Scientist: Which surface of the target does this binder cover? The target is a DNA-packaging protein from Hyphomicrobiales, possibly just one domain, and the design is a 67-residue minibinder.

Target: MELITLVQFKDHARIAHDDDDAEIQLKVDAANEYVAGLVDIDPAELPAYEPPADVKQATLMIAAHWFENRENSFPGTIAEIPLDAQEILLNHRSWAF

Starting binder: SEELIQLVISSIRRSIRKKAREEGISYKEFARRNADRIRRNVARQLRDPFFGFSESTIERIIREILQ

Predicted complex (target, then binder):
């Protein structure tokens, strides 16, 4: 599942070369999986899920954060992504009761 | 962080408010009628490693959403 693509990330980050594509793809894949878990998308709905623009923006922000800080390991918790991205993702999460 | 905790509380309250509206009752009445179920299910969800919350933080969030 791709909330964002490699091309979309490179456009966001203004990367015009292909030298780091393998590394960038790893960050993009990690961000897509991380956001899908936080939004808590029902697996049965994943094939039809069309991410809203703000969810895409949050995913781009997370991928960019990890790319800029690539000396750090991937964060394991929501507290370690940008606050604006936290707010967007929590606005889209439905809680079960 | 305090900011994250408040964002999570607001997010859960939004879902409770939606459920209460669907049943045609107030937030407070929905929370009162369903307190045990909300407590169990929210605690389970907040223990997801994605949140990184301590048990004391989880208990605080549950207390605040049920007020």
């Amino acid at each position: 599942m791709e909330l964002i693509t490699l091309v979309q990330f490179k456009d966001h980050a203004r990367i015009a070369h292909d030298d780091d594509d393998a590394e960038i793809q790893l960050k993009v894949d990690a961000a897509n999986e991380y956001v899908a878990g936080l939004v808590d998308i029902d697996p049965a709905e994943l094939p039809a899920y069309e991410p809203p623009a703000d969810v895409k923006q949050a995913t781009l922000m997370i991928a960019a954060h990890w790319f800029e800080n690539r000396e750090n390991s991937f964060p394991g918790t929501i507290a370690e992504i940008p606050l604006d991205a936290q707010e967007i993702l929590l606005n889209h999460r439905s809680w079960a009761f | 962080s305090e900011e994250l905790i408040q964002l999570v509380i607001s997010s859960i309250r939004r879902s409770i408010r939606k459920k209460a509206r669907e049943e045609g009752i107030s937030y407070k009445e929905f929370a009162r009628r369903n307190a045990d179920r909300i407590r169990r299910n929210v605690a389970r969800q907040l223990r997801d490693p994605f949140f990184g919350f301590s048990e004391s933080t989880i208990e605080r969030i549950i207390r605040e959403i049920l007020q």

Colleague: It covers helical patches around target Tyr34 and Leu90, a loop around Ile78, and the tail bearing Trp95 and Phe97. All structures and binding effects here, however believable, are computed rather than measured.

Scientist: Call the best binder so far the baseline. What happens with Leu4 to Thr and Gly52 to Ala?

Colleague: Leu4, in the first helix, rests against target Ile78 and Ala79, while loop residue Gly52 grazes target Thr77. Predicted affinity is essentially unchanged, so the baseline stays. Thr4 hydrogen-bonds to target Gln86 and Ala52 meets Thr77, perhaps offsetting the lost leucine contacts.

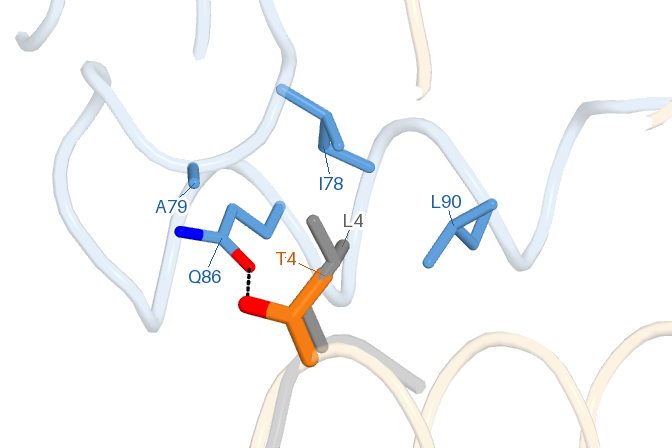
Leu4 to Thr, with the old side chain gray, the new one orange, and target Ile78, Ala79, Gln86 and Leu90 blue. These views use one predicted model apiece and draw its polar contacts as dashes; some don't hold up in repeat predictions, and the text doesn't count them.

Scientist: And Leu4 to Arg with Ile16 to Glu?

Colleague: Leu4 lies against that same target loop, and Ile16 against target Phe97. Predicted affinity is far lower, and no reliable pose emerges. A charge beside the Phe97 ring may be costly, though either swap could be responsible.

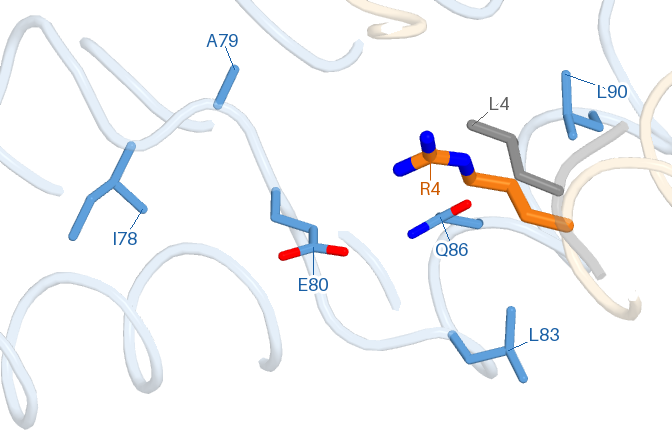
Leu4 to Arg near target Ile78, Ala79 and Glu80.

Scientist: What about Ser11 to Trp and Phe51 to Leu?

Colleague: Ser11 hydrogen-bonds to target Trp95 and the Leu90 backbone, and loop residue Phe51 also touches Trp95. This candidate has much lower predicted affinity and cannot be placed with confidence. Tryptophan may crowd a snug polar site, while leucine gives up an aromatic face.

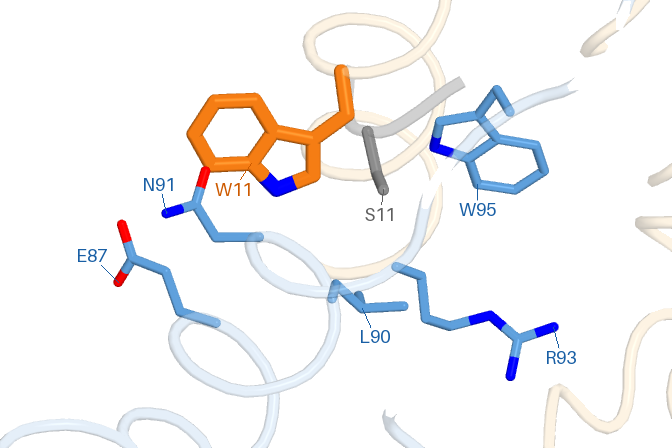
Ser11 to Trp near target Leu90 and Trp95.

Scientist: Suppose Ile38 goes to Leu and Phe50 to Pro?

Colleague: Ile38, in the second helix, touches target Phe97. Phe50 contacts target Tyr34 and Leu38 and shares a backbone hydrogen bond with Ile78. Predicted affinity is higher, making this the baseline. Binder Leu38 retains Phe97, and Pro50 retains Tyr34 and Ile78. Binder Phe51 gains target Leu38 and Leu90, and binder Gln45 bonds to target Arg93. Proline may stiffen the loop favorably, but its effect isn't isolated.

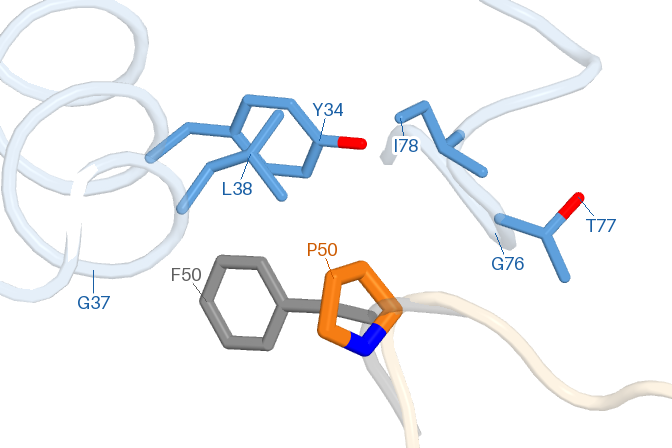
Phe50 to Pro near target Tyr34, Leu38 and Ile78.

Scientist: How does Pro50 to Phe fare with Phe51 to Leu?

Colleague: Pro50 sits on target Tyr34, and Phe51 nestles among target Leu38, Ile78, Leu90, Arg93 and Trp95. Predicted affinity ends up far lower. Phe50 touches more than proline does, but Leu51 only brushes the target, suggesting that it underfills the hollow.

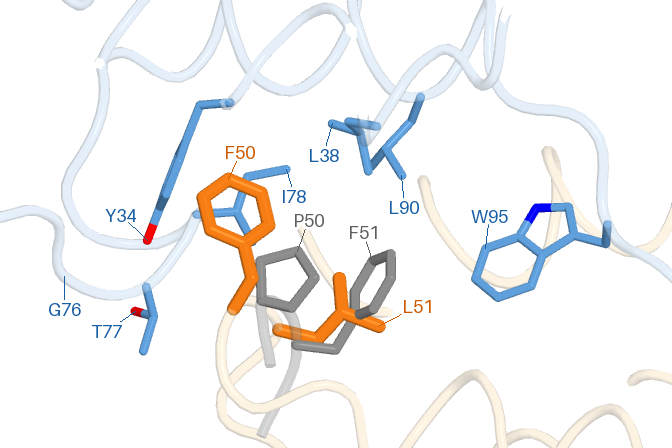
Pro50 to Phe and Phe51 to Leu near target Tyr34, Ile78 and Trp95.

Scientist: Asn41 to Glu and Pro50 to His?

Colleague: Asn41 hydrogen-bonds to the backbone of target Phe97, and Pro50 meets target Tyr34. Here predicted affinity is lower. His50 preserves proline's contacts, but Glu41 loses the bond, and binder Ile12 and Val42 leave Phe97. Glutamate lacks asparagine's hydrogen-bond donor, which may loosen the hold on the tail.

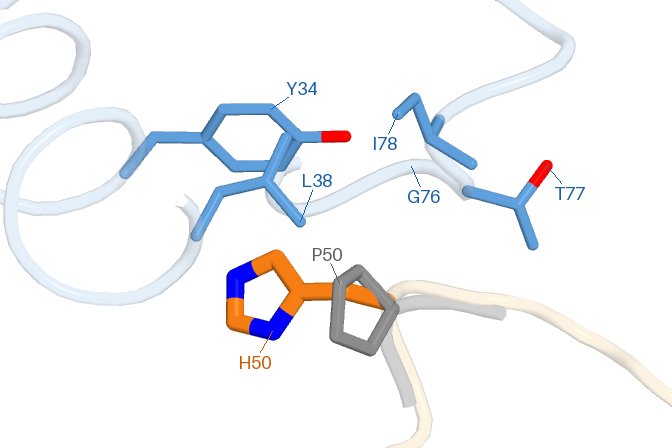
Pro50 to His near target Tyr34 and Ile78.

Scientist: What comes of Leu4 to Lys with Ser15 to Thr?

Colleague: Leu4 now touches target Ile78, Ala79 and Gln86. Ser15 lies against target Trp95 and Phe97, bonding to the Trp95 backbone. The pair gives higher predicted affinity and is carried forward. Thr15 keeps serine's contacts, while Lys4 hydrogen-bonds to the backbone of target Ile81. Lysine's long reach plausibly helps, although threonine may contribute.

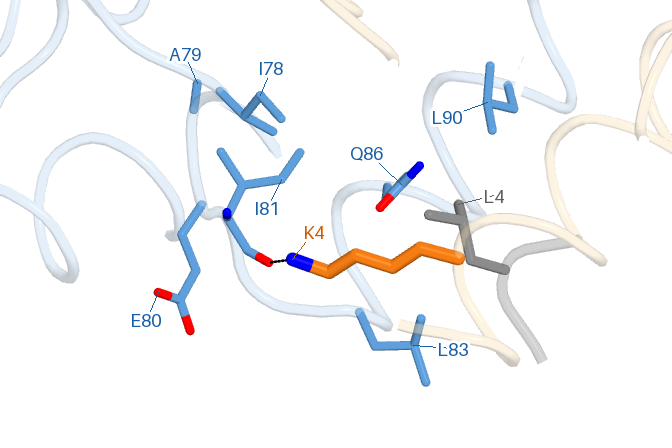
Leu4 to Lys near target Ile81 and Gln86.

Scientist: And Glu3 to Gln with Ile65 to Val?

Colleague: Glu3 touches target Leu83, while Ile65, in the third helix, has no lasting target contact. Predicted affinity holds about level, and neither swap is kept. Gln3 still meets Leu83, so that contact seems not to need a charge.

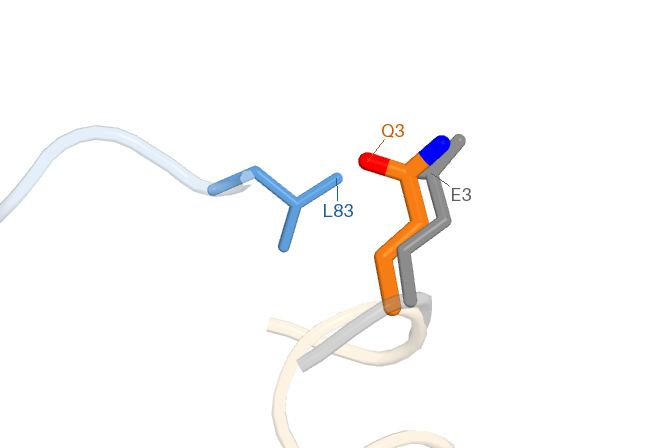
Glu3 to Gln beside target Leu83.

Scientist: What about Ser11 to Leu and Arg37 to Tyr?

Colleague: Ser11 bonds to target Leu90 and Trp95, and Arg37 to the backbone of target Phe97. Predicted affinity is much lower, with no trustworthy pose. Like tryptophan, leucine replaces serine's hydroxyl with bulk, a possible cause, though losing the arginine may matter too.

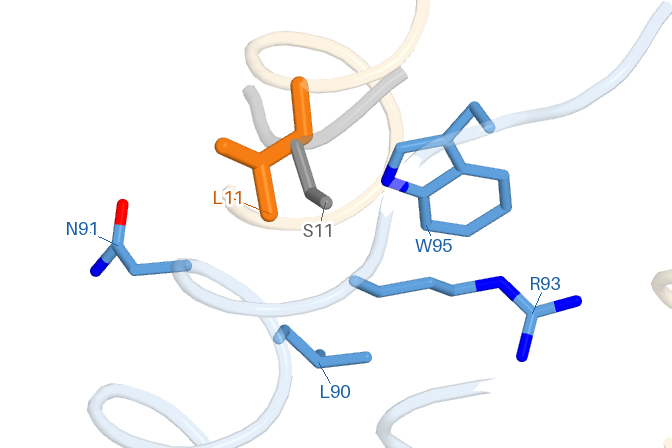
Ser11 to Leu near target Leu90 and Trp95.

Scientist: How about Lys4 to Asn and binder Leu38 to Phe?

Colleague: Lys4 reaches target Ile81 and Gln86, and binder Leu38 touches target Phe97. There is little change in predicted affinity, so the baseline stands. Asn4 bonds to Gln86, perhaps replacing the Ile81 bond, and Phe38 maintains the nonpolar contact with Phe97.

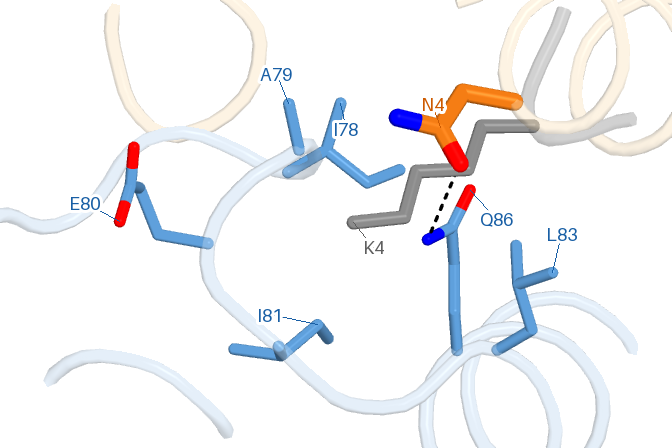
Lys4 to Asn near target Ile81 and Gln86.

Scientist: Leu7 to Trp with Pro50 to Val?

Colleague: Leu7 lies along target Leu83, Gln86 and Glu87, and Pro50 now covers target Tyr34, Gly37 and Leu38. The candidate's predicted affinity is far lower. Trp7 keeps the same partners, but Val50 loses Gly37, and binder Glu3 and Lys4 let go of target Leu83 and Ile81, respectively. The bulky ring or the altered loop may shift the binder.

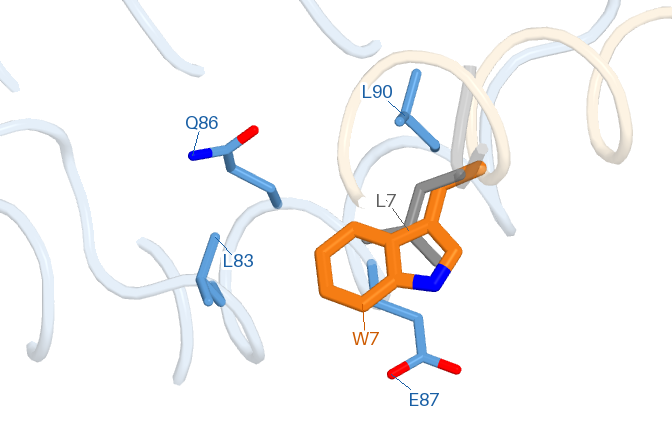
Leu7 to Trp near target Leu83, Gln86 and Glu87.

Scientist: What do Thr15 to Ser and Phe53 to Leu do?

Colleague: Thr15 contacts target Trp95 and Phe97, while loop residue Phe53 has no consistent target partner. Predicted affinity comes out higher, and this candidate becomes the baseline. Ser15 keeps those contacts, Leu53 stays off the interface, and binder Ser11 again nestles against Trp95. These small differences don't clearly explain the gain.

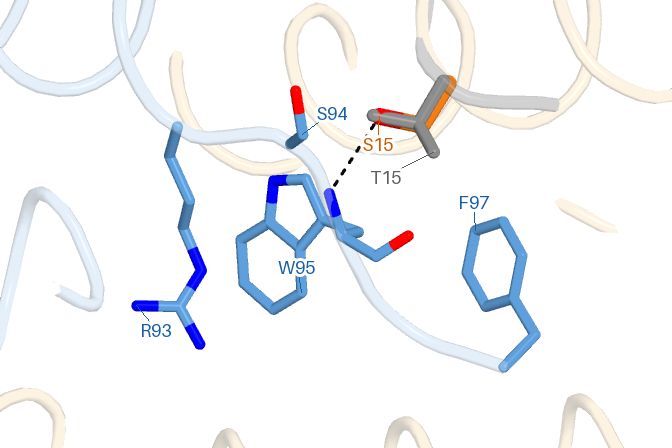
Thr15 to Ser near target Trp95 and Phe97.

Scientist: And Leu46 to Ala with Phe51 to Tyr?

Colleague: Both original residues touch target Trp95, and Phe51 also meets target Leu38, Leu90 and Arg93. Much lower predicted affinity results, without a dependable pose. Alanine may leave a gap, and tyrosine may push a hydroxyl into largely nonpolar surroundings.

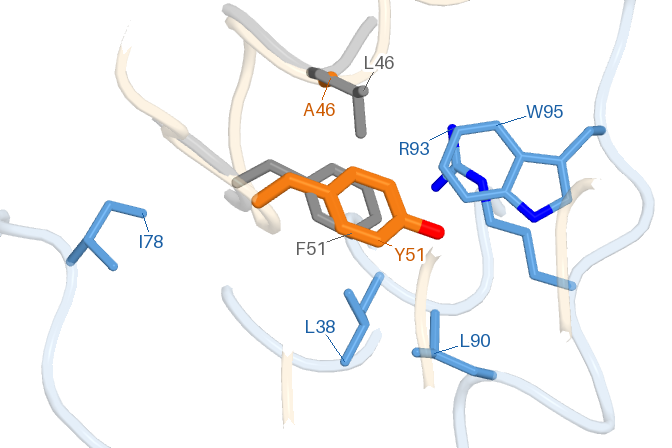
Phe51 to Tyr and Leu46 to Ala, overlaid on the earlier design's pose, near target Leu38, Leu90 and Trp95.

Scientist: Glu3 to Asp and Gly52 to Phe?

Colleague: Glu3 rests on target Leu83, and Gly52 makes no stable target contact. Predicted affinity is similar, leaving the baseline in place. Asp3 retains Leu83 and Phe52 finds no steady partner, so both positions appear tolerant.

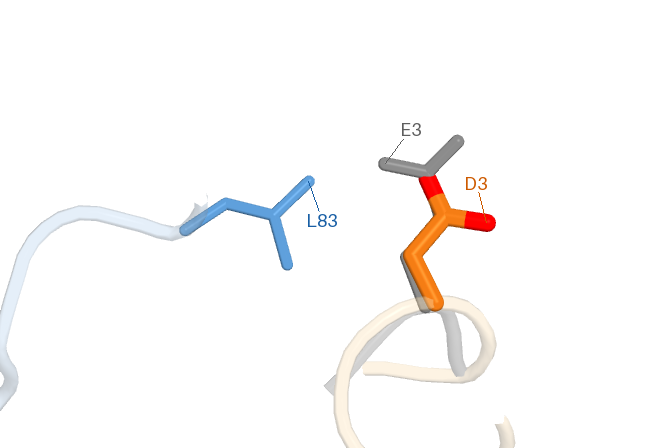
Glu3 to Asp beside target Leu83.

Scientist: What happens with Ile16 to Asp and Arg37 to Leu?

Colleague: Ile16 and Arg37 both lean on target Phe97. With these swaps, predicted affinity is lower. Asp16 only skims the ring, and binder Leu37, Ile12 and Ser15 lose touch with it. The pocket around Phe97 probably opens up.

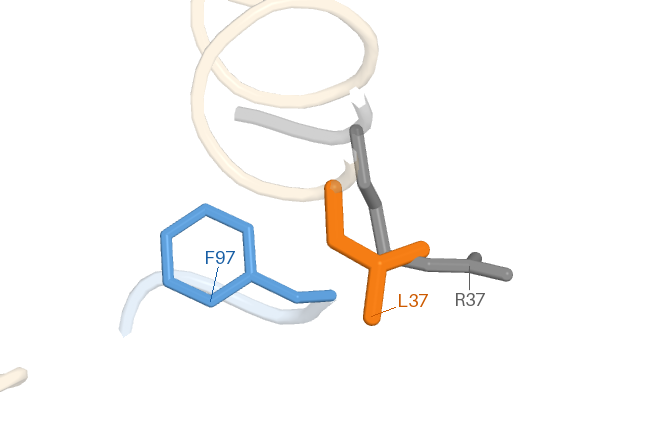
Arg37 to Leu beside target Phe97.

Scientist: How about Glu3 to His with Pro50 to Phe?

Colleague: Glu3 meets target Leu83, and Pro50 spans target Tyr34, Gly37 and Leu38. Predicted affinity is far lower. Those contacts survive, and Phe50 adds a backbone bond to target Ile78, but binder Lys4 loses its bonds to target Ile81 and Gln86. Removing proline may reseat the binder, though histidine could share the blame.

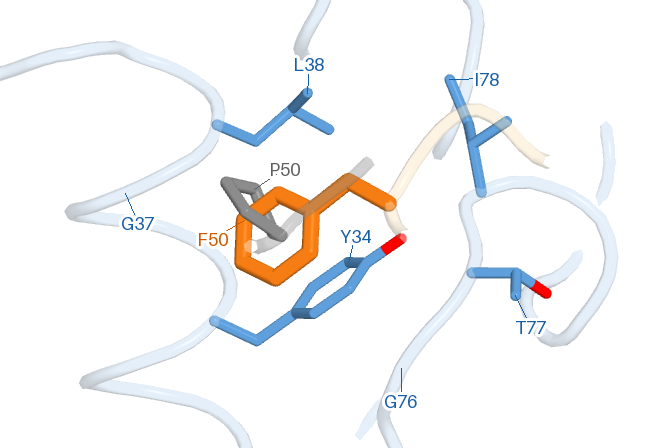
Pro50 to Phe near target Tyr34, Gly37, Leu38 and Ile78.

Scientist: And Arg14 to Glu with Leu46 to Met?

Colleague: Arg14 hydrogen-bonds to target Asn91 and the Leu90 backbone, while Leu46 touches target Trp95. This pair has lower predicted affinity. Met46 still reaches Trp95, but Glu14 disengages, probably because it cannot donate arginine's hydrogen bonds.

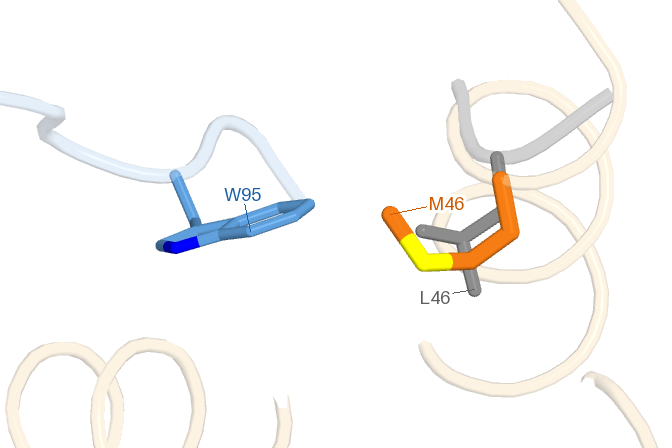
Leu46 to Met beside target Trp95.

Scientist: Which design is best overall?

Colleague: The one carrying Leu4 to Lys, Ile38 to Leu, Phe50 to Pro and Phe53 to Leu. Its predicted affinity is far higher than the starting binder's, and its interface is modelled confidently.

Its sequence is: SEEKIQLVISSIRRSIRKKAREEGISYKEFARRNADRLRRNVARQLRDPPFGLSESTIERIIREILQ

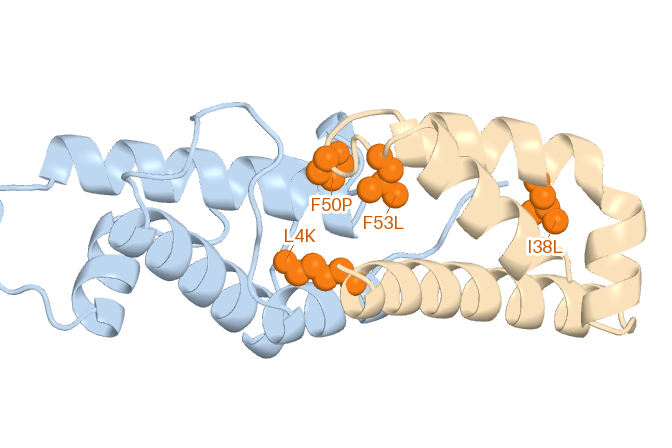
The final complex, with the target pale blue, the binder pale orange, and side chains that differ from the start as orange spheres.

Scientist: So what does this target want from a binder?

Colleague: Swaps come in pairs, so individual roles are inferred. The predictions favor enclosing target Trp95 and Phe97 with nonpolar binder residues: Val8, Ile12, Ile16, Leu38, Val42, Leu46 and Phe51. They also favor hydrogen-bond donors facing the target's backbone, at binder Lys4, Ser11, Arg14, Ser15 and Asn41, and Pro50 against target Tyr34. Binder positions 3, 4, 38 and 52 accept some variety.

In the binder, they argue against bulk at 11, tryptophan at 7, alanine at 46, acidic side chains at 14, 16 or 41, and replacing Arg37, Pro50 or Phe51.